A single histidine sits among the loops and short strands that form this site on head decoration protein, with aliphatic side chains and a few charged groups around it. The binder is a helical miniprotein of 86 residues. Every structure here is a prediction, and every statement about binding is inferred from those models rather than measured.

Target sequence: MNLQPTKIDIVSGKEFLRNNVGTEYKTGGATLDASKFTTGEYVKAGTAVYKGADGLYVPWTDPKTDEDGNTEAREGAGLTSHDVKVVEGSNPIVGVLVAGHPLENKCTGVTEGFKNAVKGYLRFDA

Starting binder sequence: SNERLRRMKNYVIDEIFKLLMVLRRQGVEAFERGLRRFVRSFLRRWGRSKRYREIFVKEFKIRAEQNGLSDDLVKLFKRILKEALQ

The predicted pose of the binder on its target:
């Protein structure tokens, strides 16, 4: 039995990339913290994330520097690979792009702090 | 036990993620081959438990919803599972 090709909304993942040259993904993907995203909505491909202290990936926020000059550590900064729907009670798993050529205007949550954190791995060409 | 259940769920979630990457990169035929292997491996390890089989189906449906899998692919999963249980 021949099956029809699947139309998966996640094909949009390539829209945030200029091309596929030099793309690298985190081995094994990443589990997102569903409580930090909006239930019932998609986390769009190309969303800036980082690895939180509990190992769950959360939306990127710029690290804060305290009065003593100590800056928060950020680990695992990258861009989500595909659209994933946030379903109540279940943390989604998604790929994380850690090297490549993303299109900044097609990404979500990319700040100057994010670009600094991934400098040398993700090249944001306009 | 709770630990065995957690290990089964983690295995299922990780394997579904890998299969979704296969689908995206290699298409439906490669996905189906991987899915048949996945179902056989699951059943070998946990297939005697009706509870674990029900959780397996529920988890696949959740991941299918999260990733926009077509109804045809969900039906394919259910058919493969039914065939493997006969």
């Amino acid at each position: 039995m021949n099956l029809q090709p699947t139309k998966i909304d996640i094909v949009s993942g390539k829209e945030f990339l200029r091309n596929n040259v030099g793309t690298e993904y985190k081995t094994g993907g990443a589990t997102l913290d569903a409580s930090k995203f909006t239930t019932g909505e998609y986390v769009k491909a190309g969303t800036a994330v980082y690895k939180g202290a509990d190992g769950l990936y959360v939306p990127w926020t710029d690290p804060k520097t305290d009065e003593d000059g100590n800056t928060e550590a950020r680990e695992g900064a990258g861009l989500t690979s595909h659209d994933v729907k946030v379903v109540e009670g279940s943390n989604p798993i998604v790929g994380v792009l850690v090297a490549g050529h993303p299109l900044e205007n097609k990404c979500t949550g990319v700040t100057e702090g994010f670009k600094n954190a991934v400098k040398g791995y993700l090249r944001f060409d306009a | 036990s709770n630990e065995r259940l957690r290990r089964m769920k983690n295995y299922v979630i990780d394997e579904i993620f890998k299969l979704l990457m296969v689908l995206r990169r290699q298409g439906v035929e490669a996905f189906e081959r991987g899915l048949r292997r996945f179902v056989r491996s699951f059943l070998r390890r946990w297939g005697r438990s009706k509870r674990y089989r029900e959780i397996f189906v529920k988890e696949f449906k959740i991941r299918a919803e999260q990733n926009g899998l077509s109804d045809d692919l969900v039906k394919l999963f259910k058919r493969i599972l039914k065939e493997a249980l006969q």

In the starting model, helix 1 of the binder rests F17 against target G29, I93 and V94, and R24 against the histidine, target H82. Helix 3 runs beside target residues K85 to P92, and helix 4 approaches the target's N-terminal segment. Each round mutates the reference, the best design so far, and mutations carry forward only when predicted affinity improves.

Round 1 makes E65D in helix 3, which is expected to reduce affinity. The glutamate forms a salt bridge with target K85 and lies against target V87, whereas the aspartate variant cannot be placed reliably. Since the charge is unchanged, the likely cost is the reach supplied by one methylene group.

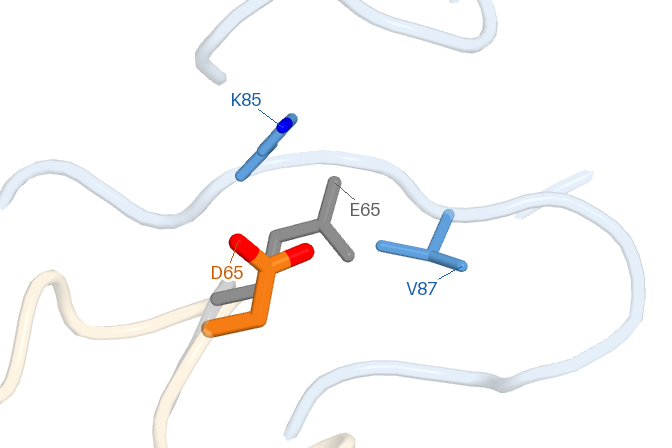
E65D is shown with target K85 and V87, with the old side chain in gray, the new one in orange and target residues in blue. In every panel, a dashed line is a polar contact in that particular model; only those that persist from model to model count as bonds in the text.

In round 2, L76S in helix 4 is predicted to be neutral. Neither leucine nor serine keeps a consistent contact with the target here, which may explain the indifference, although the binder does shift position. The reference retains leucine.

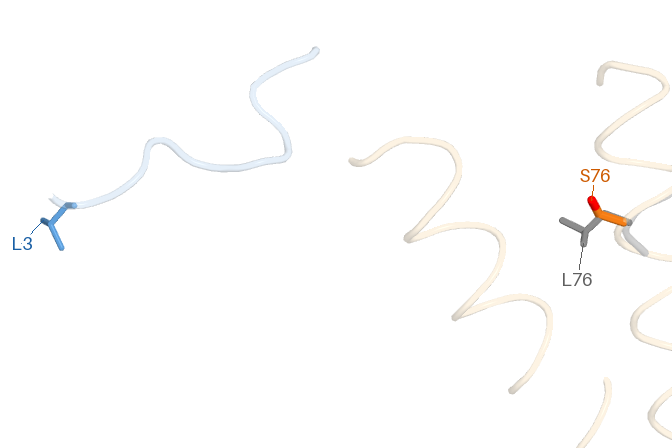
L76S is shown with target L3.

Round 3 introduces R24T in helix 1, and predicted affinity is lower. Arginine lies against target H82, and with threonine the binding mode becomes uncertain. A short, branched side chain probably cannot span the distance to the imidazole ring.

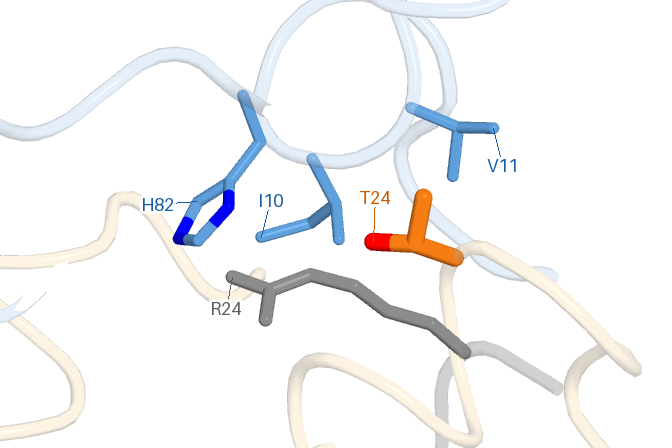
R24T is shown with target I10, V11 and H82.

Round 4 combines D14Q in helix 1 with R79W in helix 4, and the pair is predicted to be beneficial. Where the aspartate only grazes target I93, glutamine hydrogen bonds to the backbone of target G28, a task suited to its longer, neutral amide. The tryptophan brushes target M1, whereas the arginine has no lasting partner. Elsewhere, binder G68 gains a main-chain hydrogen bond with target K7, and binder L73 meets target L3. The credit cannot be divided, and both mutations enter the reference.

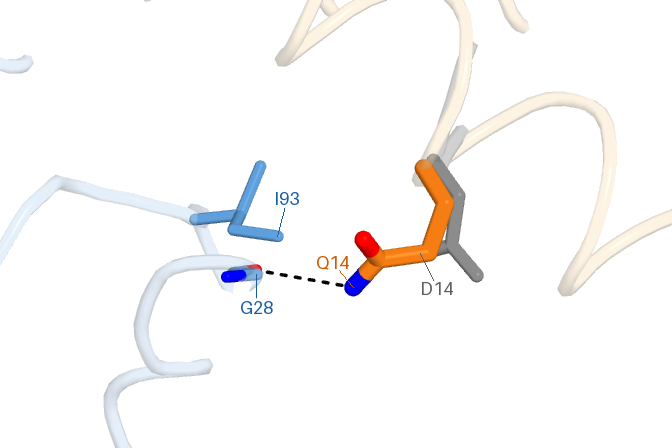
D14Q is shown with target G28 and I93.

In round 5, R63W in helix 3 and D71V in helix 4 are predicted to be strongly deleterious. Binder R63 hydrogen bonds to target S90 and the backbone of target N91, while binder D71 forms a salt bridge with target K7. The hydrophobic replacements are poorly equipped for these polar roles, and no dependable complex emerges. Either loss could be responsible.

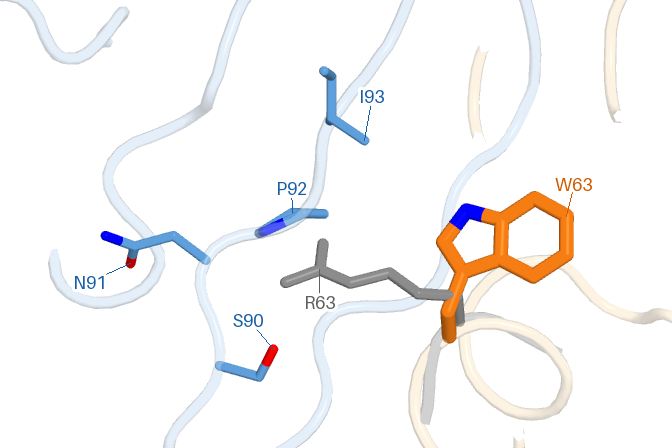
R63W is overlaid on the reference pose beside target S90, N91, P92 and I93.

Round 6 pairs L23I in helix 1 with N67Y in helix 3, giving a variant predicted to bind much worse. In the reference, the leucine contacts target P5 and the asparagine hydrogen bonds to target H82. The variant has no well-defined placement. A bulky phenol may crowd the histidine, but the altered branching at position 23 could also matter.

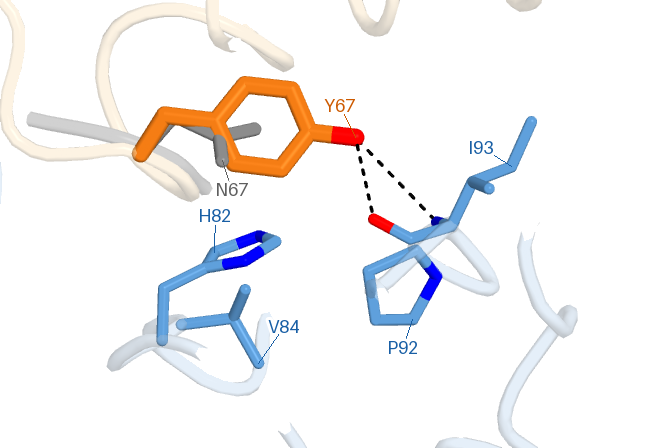
N67Y is shown with target H82, V84, P92 and I93.

Round 7 brings R24K and R63F, which are expected to reduce affinity sharply. Binder R24 lies along target I10 and H82, and binder R63 bonds to the target loop at S90 and N91. Lysine keeps the charge but lacks the flat guanidinium group, and the phenylalanine side chain cannot donate hydrogen bonds. Either deficit might explain why the model no longer docks convincingly.

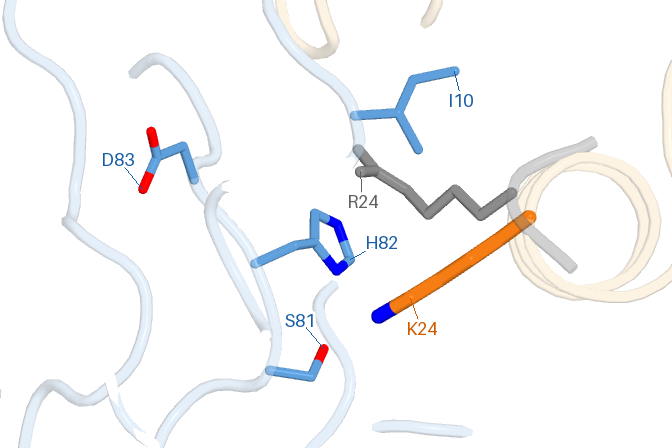
R24K is overlaid on the reference pose beside target I10, S81, H82 and D83.

In round 8, E65K with W79Y is predicted to be severely damaging. The glutamate's salt-bridge partner, target K85, would now face another positive charge, and the binder's position becomes uncertain. Repulsion is a more plausible cause than disturbing the tryptophan's faint contact with target M1, though the two are not tested apart.

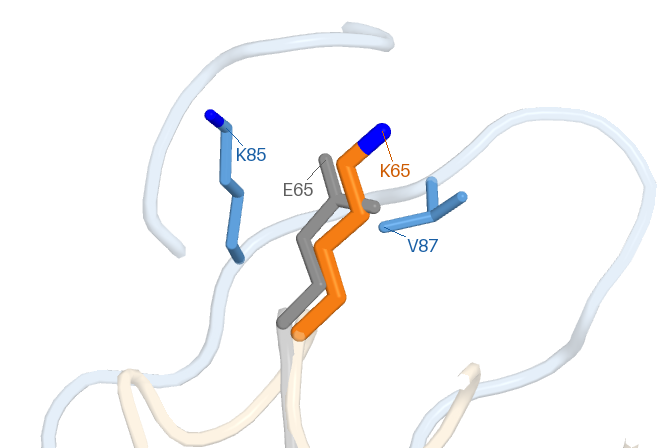
E65K is shown with target K85 and V87.

Round 9 tests R63L alone, and predicted affinity is far lower. Leucine cannot reproduce the arginine's hydrogen bonds to target S90 and N91, and the variant finds no reliable orientation. Losing this arginine is thus enough for a large predicted penalty, which suggests that it also contributes in rounds 5 and 7.

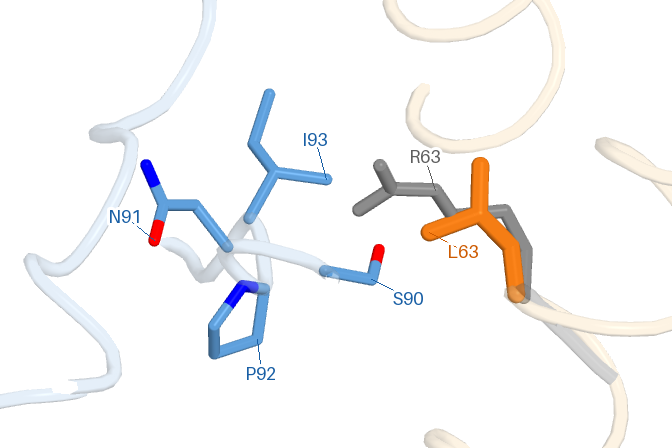
R63L is overlaid on the reference pose beside target S90, N91, P92 and I93.

Round 10 changes neighbors in helix 4, D72E and L73Y, and is expected to enhance affinity. Position 72 loosens its contact with target L3. At position 73, leucine touches target L3 and P5, while tyrosine covers target L3 and I8. The main-chain bond between binder G68 and target K7 disappears. A broad ring may suit this aliphatic patch, but its contribution is not isolated, and both mutations carry forward.

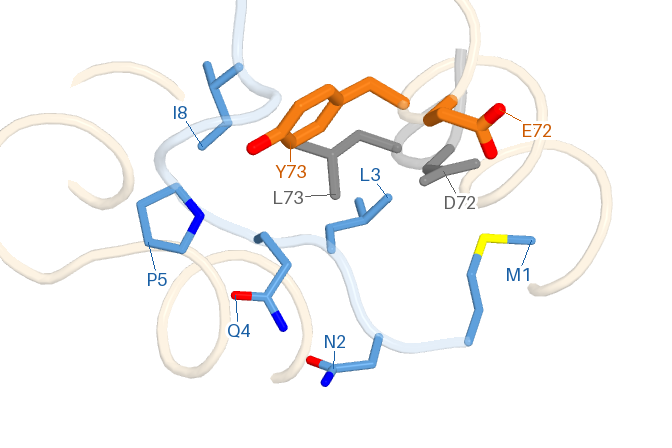
L73Y and D72E are shown with the target's N-terminal residues, including L3, P5 and I8.

In round 11, G68Y, in the loop between helices 3 and 4, is predicted to be highly deleterious. Glycine only skims target D9 and Y42, whereas tyrosine presses against target Y42 and D83, and binder I13 settles onto target I93. These added contacts do not explain the result. One possibility is that the turn needs the backbone freedom of glycine.

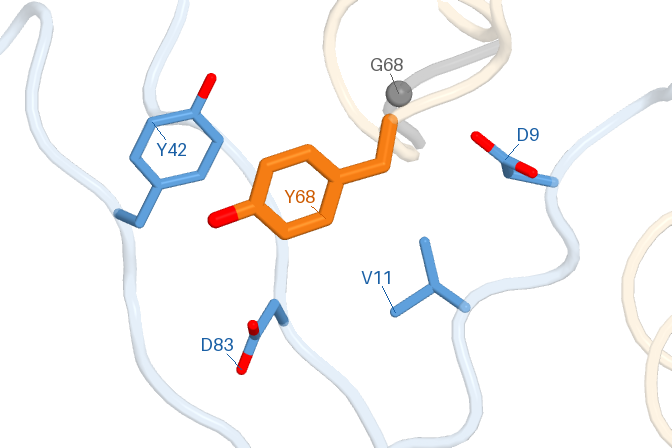
G68Y is shown with target D9, V11, Y42 and D83.

Round 12 joins V28F in helix 2 with G68R, and the variant is predicted to bind worse. Valine contacts target L3 and I8, while phenylalanine lies across target L3, Q4 and P5. The arginine reaches target Y42 and forms a salt bridge with target D83. Again the new contacts look favorable, so the cost may lie in replacing the glycine or in giving up the valine's fit.

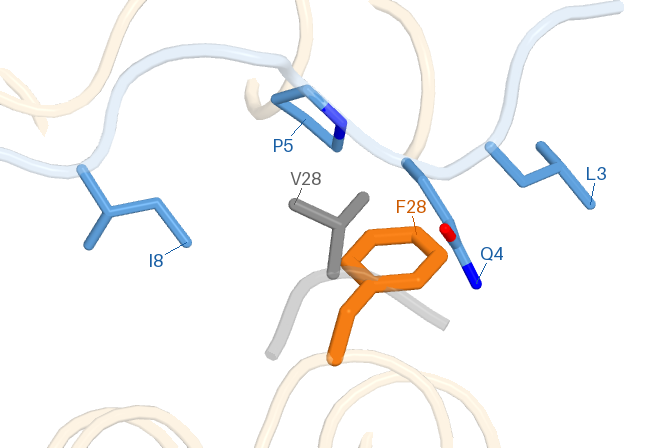
V28F is shown with target L3, Q4, P5 and I8.

With R24N and G68H in round 13, predicted affinity is much lower. Asparagine is probably too short to replace arginine against target H82, and histidine puts a ring where glycine passes close to target D9 and Y42. The modelled complex is too uncertain to interpret, but each position has already proved sensitive when mutated alone.

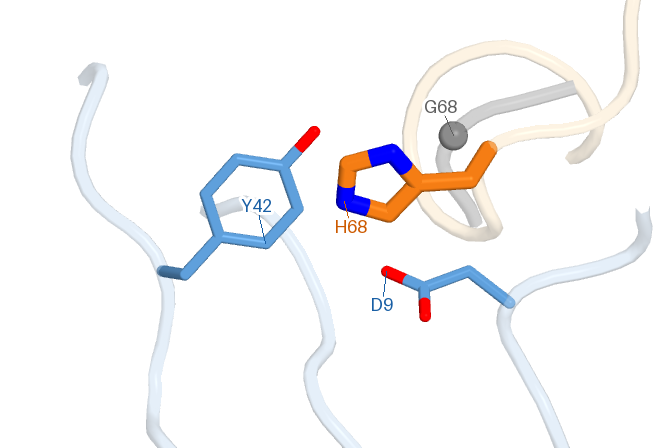
G68H is shown with target D9 and Y42.

Round 14 makes R63D together with K75F in helix 4, a combination predicted to be very damaging. The lysine has no stable target contact, so suspicion falls on the arginine's bonds to target S90 and N91. Aspartate substitutes a short, negative acceptor for a long, positive donor, and the variant lacks a credible binding mode.

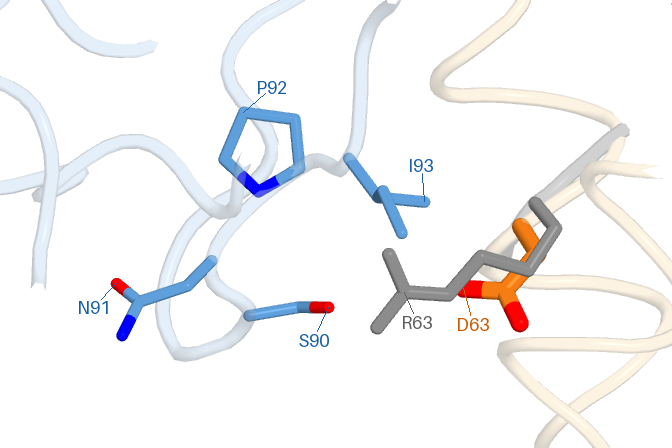
R63D is overlaid on the reference pose beside target S90, N91, P92 and I93.

In round 15, E65M and Y73E are expected to reduce affinity greatly. Methionine has the length of glutamate but no charge to offer target K85, while the new glutamate brings a charge to where tyrosine covers the nonpolar target L3 and I8. Both mismatches may contribute to leaving the binder without a settled position.

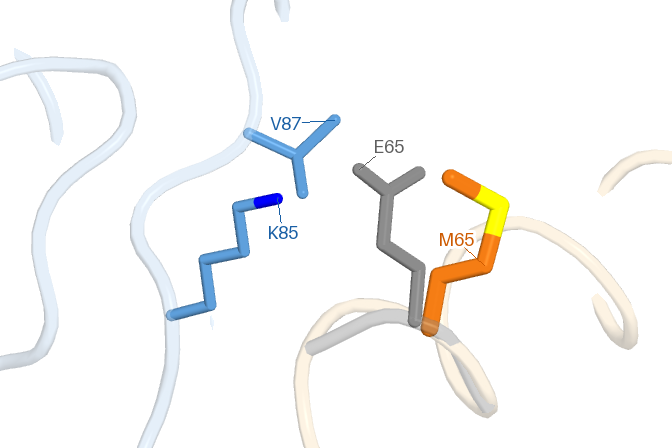
E65M is overlaid on the reference pose beside target K85 and V87.

Round 16 introduces I13A in helix 1, which is predicted to be advantageous. Isoleucine and alanine each make only glancing contact with target I93, so the contacts offer no explanation. Alanine's preference for helices, or its smaller bulk, may help. The mutation joins the reference.

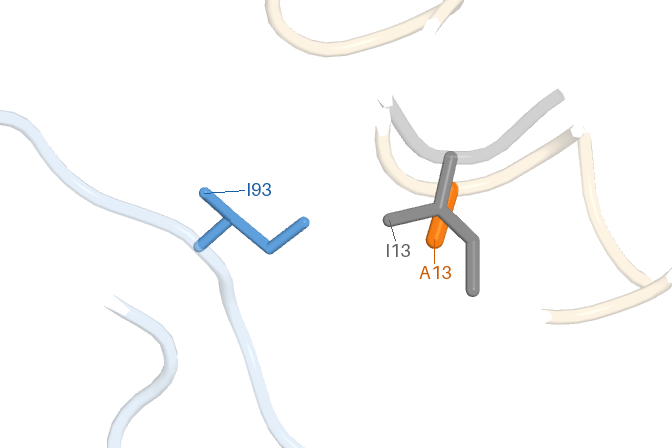
I13A is shown with target I93.

In round 17, M21A, also in helix 1, gives higher predicted affinity. Methionine lightly touches target H82, alanine has no persistent partner, and binder N67 loses its hydrogen bond to that histidine. These losses do not account for the gain, although relief of crowding near the ring is conceivable. This alanine is also kept.

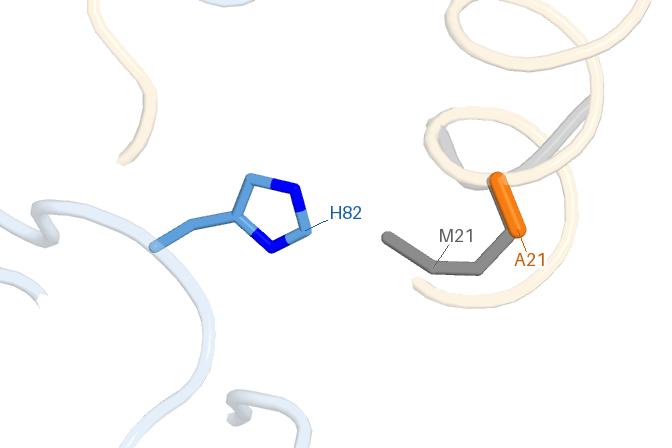
M21A is shown with target H82.

Round 18 combines Q66H in helix 3 with K75M, and is predicted to be deleterious. Histidine preserves the glutamine's main-chain bond with target K85, its contacts with target V87 and P92, and a hydrogen bond to target S90. It also leans on that serine but no longer bonds to its backbone. Methionine gives up the lysine's marginal contact with target M1. Binder R24 and L69 gain contact with target I10, but binder R63 loses its bond to target S90, and binder E65 fits less closely against target K85. The ring may disturb this polar network, though its effect is not separated from that of K75M. Neither mutation is kept.

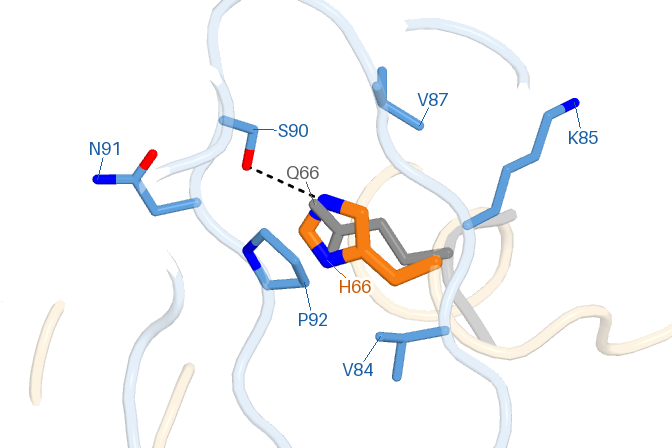
Q66H is shown with target V84, K85, V87, S90, N91 and P92.

The best design overall is the reference from round 17, which carries I13A, D14Q, M21A, D72E, L73Y and R79W and is predicted to bind far better than the start.

Final binder sequence: SNERLRRMKNYVAQEIFKLLAVLRRQGVEAFERGLRRFVRSFLRRWGRSKRYREIFVKEFKIRAEQNGLSDEYVKLFKWILKEALQ

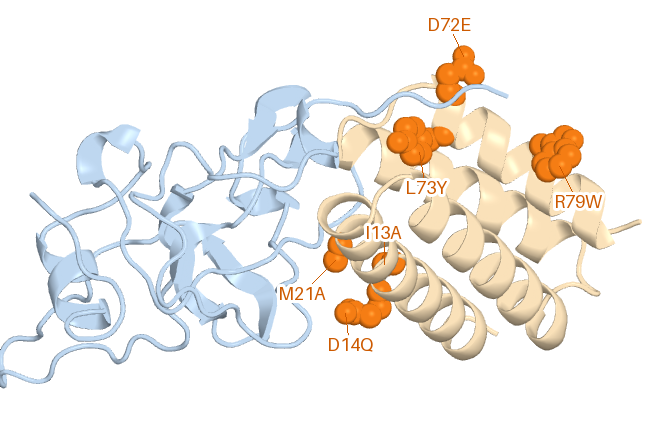
The whole final complex is shown with the target in pale blue, the binder in pale orange and the side chains that differ from the start as orange spheres.

Against this target, the predictions favor long polar side chains on binder helix 3: arginine at 63 to bond with target S90 and N91, glutamate at 65 to reach target K85, and probably glutamine at 66 to engage the backbone of target S90. Binder I62 adds nonpolar contact with target V87. On helix 1, the favored design has F17 spread over target G28, G29 and I93 to G95, Q14 bonded to the backbone of target G28, and R24 lying against target V11 and H82 while hydrogen bonding to the histidine. Binder L76 meets target L3, although serine is tolerated there in the starting design.

The predictions also prefer alanine at binder positions 13 and 21 and glycine at 68, while Q14 with W79, and E72 with Y73, are supported only as pairs. They disfavor replacing R63, shortening R24, changing the length or charge of E65, and putting a bulky side chain at 68, even one that adds contacts with the target.